# Side-chain changes in a minibinder against a VOC domain-containing protein

## Target and binding site

The target was a VOC domain-containing protein from Bacilli, and the sequence used may represent a single domain of it.

Target sequence: MKIKAQGVSEVVLEVNDMKRAVDFWSGQLGFPVVQQWGYQDNQFTEEANEIWATWLYVGGPTRLGLWLPRNFNNQQLVEKASSVSLWNGLFDEGGVHVHLALYIGIDQIEAAIHLLESHHIDNKIITRGIHKRVYFKDTENNVIEFYTQSMEEDYLSRLNPM

The site combined strand residues, including V34, Y57 and R63, with loop residues, including Q6, S9, G30 to V33, E46, G60 and P61. The binder was a helical protein of 92 residues.

Starting binder sequence: LTPEEKKVAEDAAKIRAIRDKALEIIESGKQSEEAFQAILKDVKALEKEVTNPAQKKSLQILRGLVKYVIKGYQENDNPPGKAEWLKDFAAQ

Folding the sequences together gives this model.
Amino acid sequence: MKIKAQGVSEVVLEVNDMKRAVDFWSGQLGFPVVQQWGYQDNQFTEEANEIWATWLYVGGPTRLGLWLPRNFNNQQLVEKASSVSLWNGLFDEGGVHVHLALYIGIDQIEAAIHLLESHHIDNKIITRGIHKRVYFKDTENNVIEFYTQSMEEDYLSRLNPM
Amino acid sequence: LTPEEKKVAEDAAKIRAIRDKALEIIESGKQSEEAFQAILKDVKALEKEVTNPAQKKSLQILRGLVKYVIKGYQENDNPPGKAEWLKDFAAQ
């Protein structure tokens, strides 16, 4: 028997300010908050006033976790690239090639771009045929991509190359 | 079937029943805060009975999405749009 994964259960992003991050992801972008955990009396609980972790539903089987840092007495990482509007920071600037891509339907991508712009979120759009990649940064300068082409569509395009 | 495997199967059927009820409410056009509050009650009750970790996580997501719709009604903030998230999850 081989391993049979059923998809991504969660992706966790570290955030420095829980209210700011939740306001961005849920308040502005509209992803539902589905669970929050606080930390009180040496235990994780949903009833604590100080929220340590938030999970957002992002489609399919997948949650996006927003977690406060846990102090491990380590050095802070170097600040990530400053702005998506410059967009040269992922491949040619020697930065970290890490990002999270979410599938957004072709029929919804223009509304998603409008939403980003209505909240003054800098973004970069790469168009190839009917498909778009929309890059922006979250509150922690993590690179986020909205992408319209599924793996299935990519496979089908290879069967009919042009 | 072991007793544990039988319990997992029985709980799966109960989870599916709650998901189907949520879908019926949404697709019938008879959505209301009261209808989703009833769903929320059923989810919370089942969540206390289920012991399988994957099923518990599924119920936690379902609970969160139902609460999200209810919040939409209470705040008059796009309940139909919020319900589409619940619909997509429940249909899986």

Initially, binder I61, L65 and Y68 on helix 3, together with W85 and F89 on helix 4, covered a surface formed by target F31, P32, V34, Y57 and R63. Each step changed one residue of the parent, meaning the best design up to that point. All structures were predicted, and every effect described reflects a computed assessment of the interface rather than a measurement.

## The C-terminus and helix 3

The first step, Q92→I, replaced the binder's terminal glutamine, which hydrogen-bonded to target Y57 and rested against target G60. Predicted affinity fell sharply. The variant could not be placed reliably on the target, so its contacts were unknown, although an isoleucine side chain cannot supply a hydrogen bond.

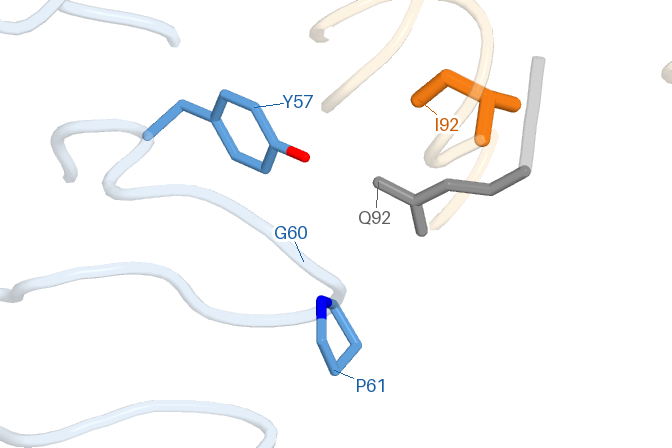
Q92→I near target Y57, G60 and P61, with the variant overlaid on the parent's pose, the old side chain gray, the new one orange and target residues blue. Here and below, any dashes link polar atoms that lie close in one sampled model; the text goes by what most predictions agree on, which may be fewer bonds.

P53→G removed a helix 3 proline that had no consistent contact with the target. The variant ranked higher and became the parent. Glycine made no consistent contact either, so the contacts did not explain the gain. A more flexible backbone may have let the helix settle more favorably.

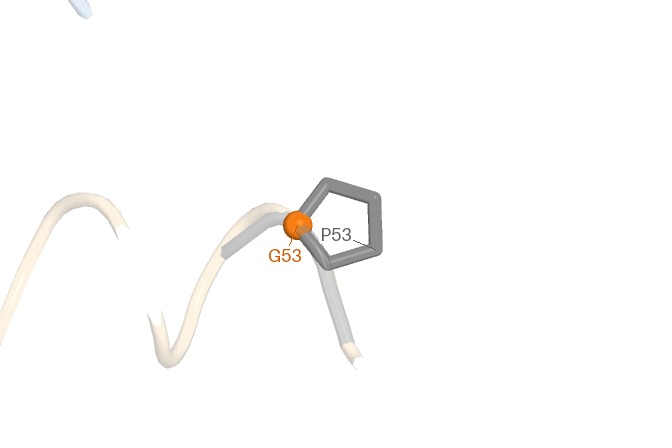
P53→G, with the earlier binder overlaid on the new pose and no target residue near enough to show.

K57→H, also on helix 3, exchanged a lysine that lay close to the positively charged target R63. The change was predicted to boost binding and was carried forward alongside G53. Histidine packed against target S9 and hydrogen-bonded to the backbone of target S9 and P61. Its mostly neutral ring probably relieved charge repulsion while offering polar partners to the backbone.

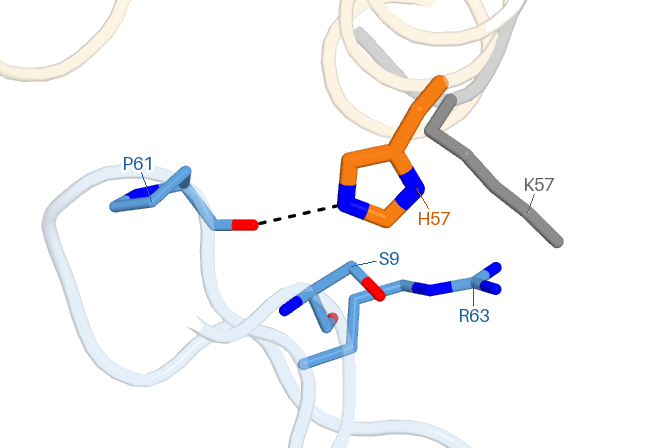
K57→H beside target S9, P61 and R63.

Y68→V shortened a helix 3 side chain that lay against target P32. Computed binding went down. Valine only grazed target P32 and V33, suggesting that it could not replace the broad face an aromatic ring presents to proline.

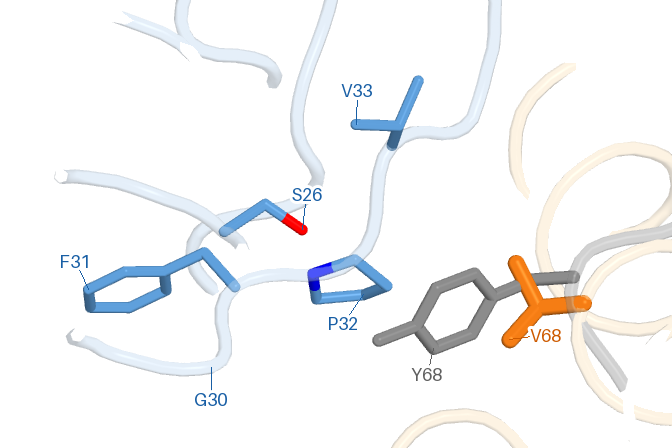
Y68→V with target S26 and the G30 to V33 loop.

Q60→E placed a negative charge on helix 3, where glutamine had made only marginal contact with target R63. Predicted affinity was essentially unchanged, and the parent was retained. Glutamate formed a salt bridge with that arginine, while binder H57 gained a hydrogen bond to it and lost the one to the target S9 backbone. This rearrangement, or the cost of stripping water from the charges, may have offset the new pairing.

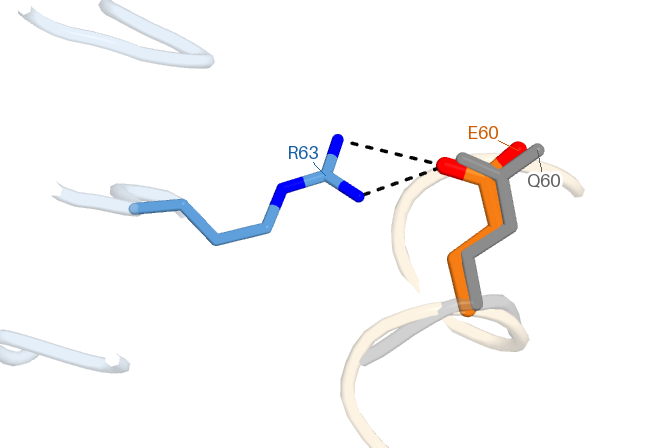
Q60→E next to target R63.

## The hydrophobic center and its rim

W85→Y altered a helix 4 tryptophan that contacted target F31, P32 and Y57 and hydrogen-bonded to the target G30 backbone. The variant ranked far lower. Tyrosine preserved the hydrogen bond and touched target G30 and P32, but no longer packed against F31 or Y57. The larger indole ring therefore appeared to matter for spanning this nonpolar patch.

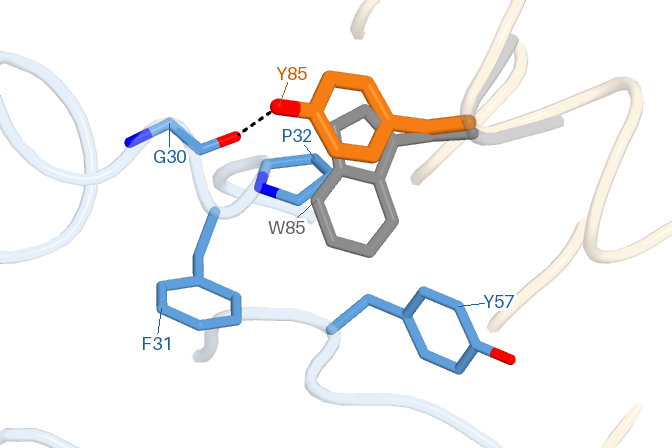
W85→Y among target G30, F31, P32 and Y57.

A54→M lengthened a helix 3 residue that just brushed target Q6. Computed binding stayed about level, and the change was not kept. Methionine packed against Q6, while binder H57 lost its hydrogen bond to the target S9 backbone. Extra nonpolar contact with a polar loop residue apparently offered little net benefit.

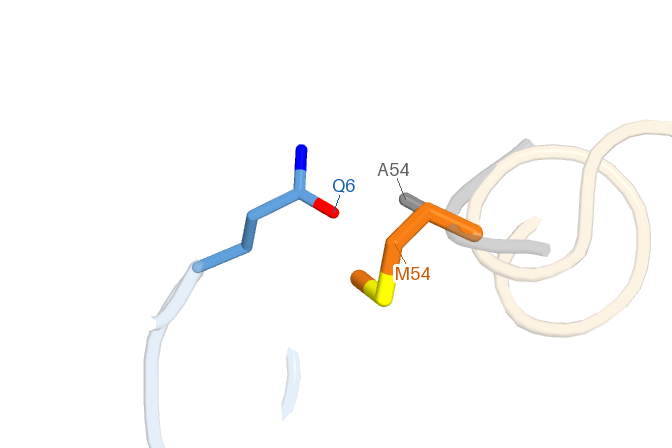
A54→M alongside target Q6.

I61→E introduced an acid in place of a helix 3 isoleucine nestled against target Y57, P61 and R63. A large drop in predicted affinity followed. Glutamate still touched target Y57 and R63 and formed a salt bridge with the latter, but contact with P61 disappeared. Binder H57 also lost its packing and hydrogen bond with target S9. The ion pair probably could not repay the cost of putting a carboxylate in a position suited to hydrophobic packing.

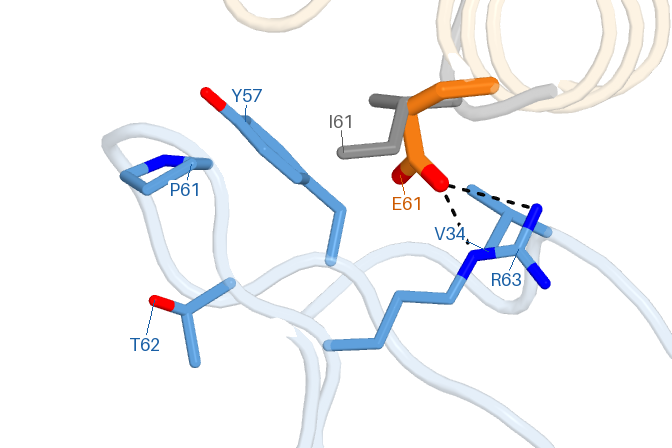
I61→E with target V34, Y57, P61, T62 and R63.

## Around target Y57

F89→Y added a hydroxyl to the helix 4 phenylalanine that leaned on target Y57. The variant ranked about the same as the parent, which stayed in place. Tyrosine maintained the contact, suggesting that the ring did the work and the hydroxyl was simply tolerated.

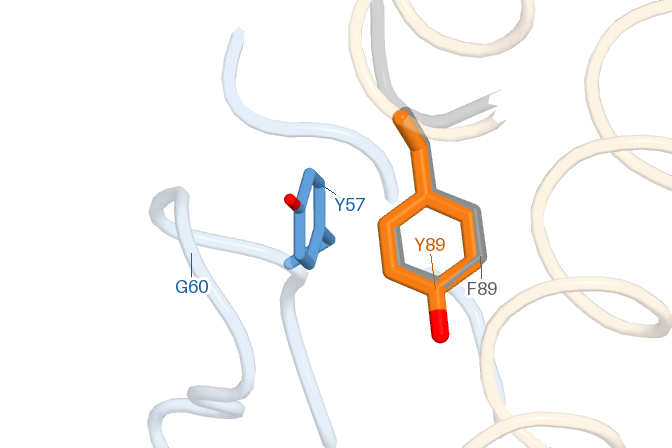
F89→Y near target Y57 and G60.

Q92→V put a small, branched side chain at the binder's C-terminus, where glutamine hydrogen-bonded to target Y57. The change was predicted to diminish binding greatly. Valine had no stable contact with the target, and three other interactions disappeared: binder F89 packing with target Y57, the binder H57 hydrogen bond to target S9, and a salt bridge between binder K67 and target E46. Glutamine may thus have helped hold the wider interface in register.

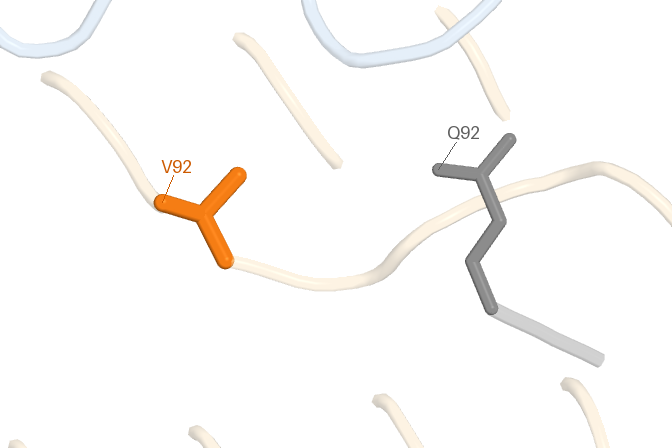
Q92→V, with the parent overlaid on the variant's pose and no target residue close enough to draw.

F89→I substituted an aliphatic side chain for the binder ring that met target Y57. Computed binding went down steeply. Isoleucine still reached that tyrosine, but the hydrogen bonds from binder Q92 to target Y57 and from binder H57 to target S9 were lost. Taken with the tolerance of F89→Y, this suggested that a flat aromatic ring fitted here and helped position the binder's terminus.

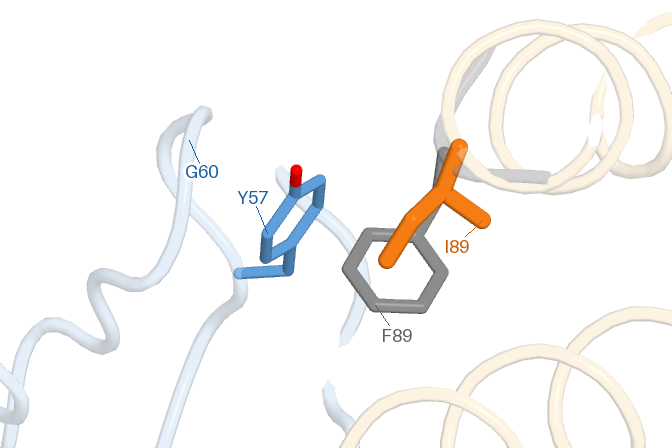
F89→I beside target Y57 and G60.

Q92→T exchanged the glutamine bonded to target Y57 for a shorter residue that was still polar. This variant ranked lower, although the penalty was smaller than with isoleucine or valine. Threonine made no persistent contact with the target. Polarity alone seemed insufficient without the reach of glutamine.

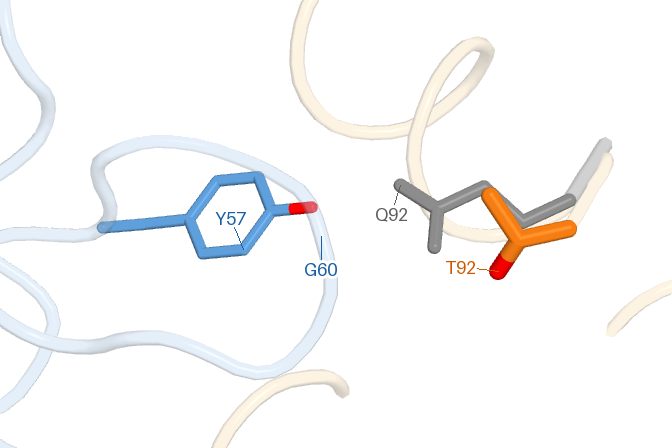
Q92→T with target Y57 and G60.

## Loop-facing positions and helix 1

H57→Y enlarged the binder residue that sat against target S9 and hydrogen-bonded to the backbone of target S9 and P61. Predicted affinity fell. The new tyrosine packed against target S9 and R63 but formed neither hydrogen bond. Histidine's advantage therefore probably came from its compact, polar ring, and not merely from removing the original lysine's charge.

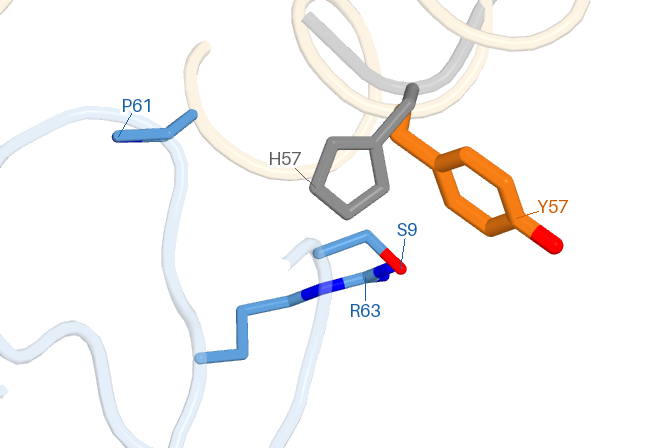
Binder H57→Y near target S9, P61 and R63.

E24→D shortened an acidic residue on helix 1 that had no regular partner on the target. Computed binding was about the same, and the parent was kept. Aspartate likewise made no steady contact, consistent with a conservative change outside the interface.

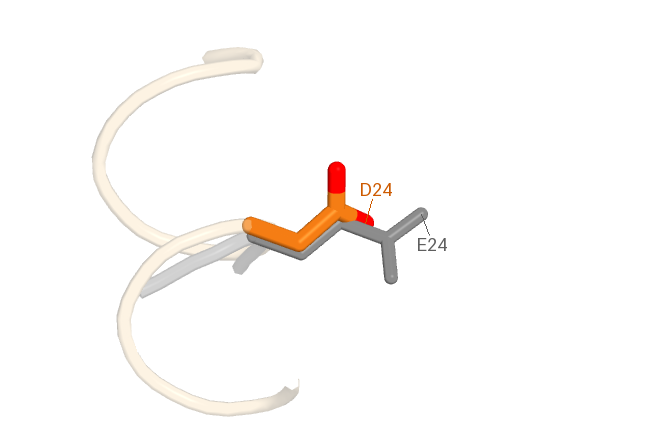
E24→D, with no target residue within drawing range.

Y68→M replaced the binder tyrosine resting on target P32 with a flexible, nonpolar side chain. The change was expected to hurt binding severely. Methionine still contacted P32, but binder H57 lost its hydrogen bonds to the backbone of both target S9 and P61. A rigid ring at position 68 may have helped seat helix 3, a role that neither methionine nor valine appeared to fill as well.

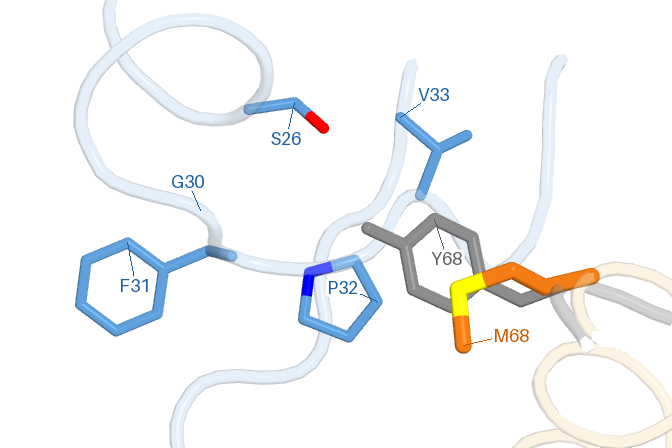
Y68→M with target S26, G30, F31, P32 and V33.

## The complete interface

The best design carried P53→G + K57→H. It ranked far higher than the starting binder, and its interface was predicted with confidence.

Final binder sequence: LTPEEKKVAEDAAKIRAIRDKALEIIESGKQSEEAFQAILKDVKALEKEVTNGAQKHSLQILRGLVKYVIKGYQENDNPPGKAEWLKDFAAQ

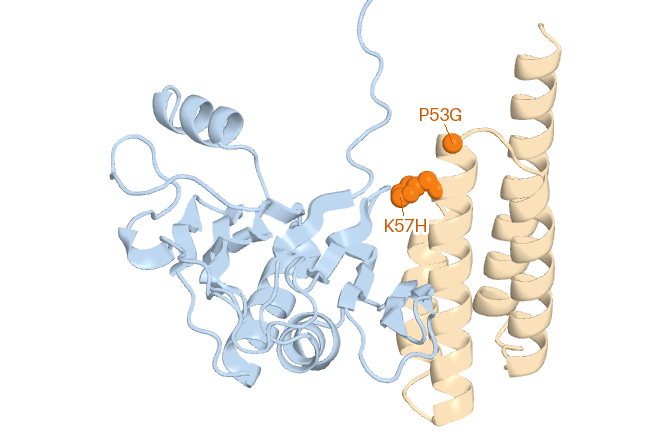
The whole final complex, with the target pale blue, the binder pale orange and the changes P53→G + K57→H shown as orange spheres.

The predictions favored a hydrophobic center supported by specific hydrogen bonds. On the binder, this meant a nonpolar isoleucine at 61, tryptophan at 85 to span target F31, P32 and Y57, tyrosine at 68 against target P32, and phenylalanine or tyrosine at 89 against target Y57. The preferred polar residues were histidine at 57, bonded to the backbone of target S9 and P61, and glutamine at 92, long enough to reach target Y57. Glycine was favored over proline at 53 despite making no steady contact. Binder L65 packed against target P32, V34 and Y57, and binder K67 paired with target E46, but neither position was varied.

The predictions argued against lysine or tyrosine at binder position 57, an acid at 61, a smaller ring at 85, aliphatic replacements at 68 or 89, and short or nonpolar side chains at 92. New salt bridges to target R63 and added packing against target Q6 brought no computed gain. Overall, the modelled interface was best served by preserving its aromatic packing and by polar side chains of the right shape and length to meet their partners.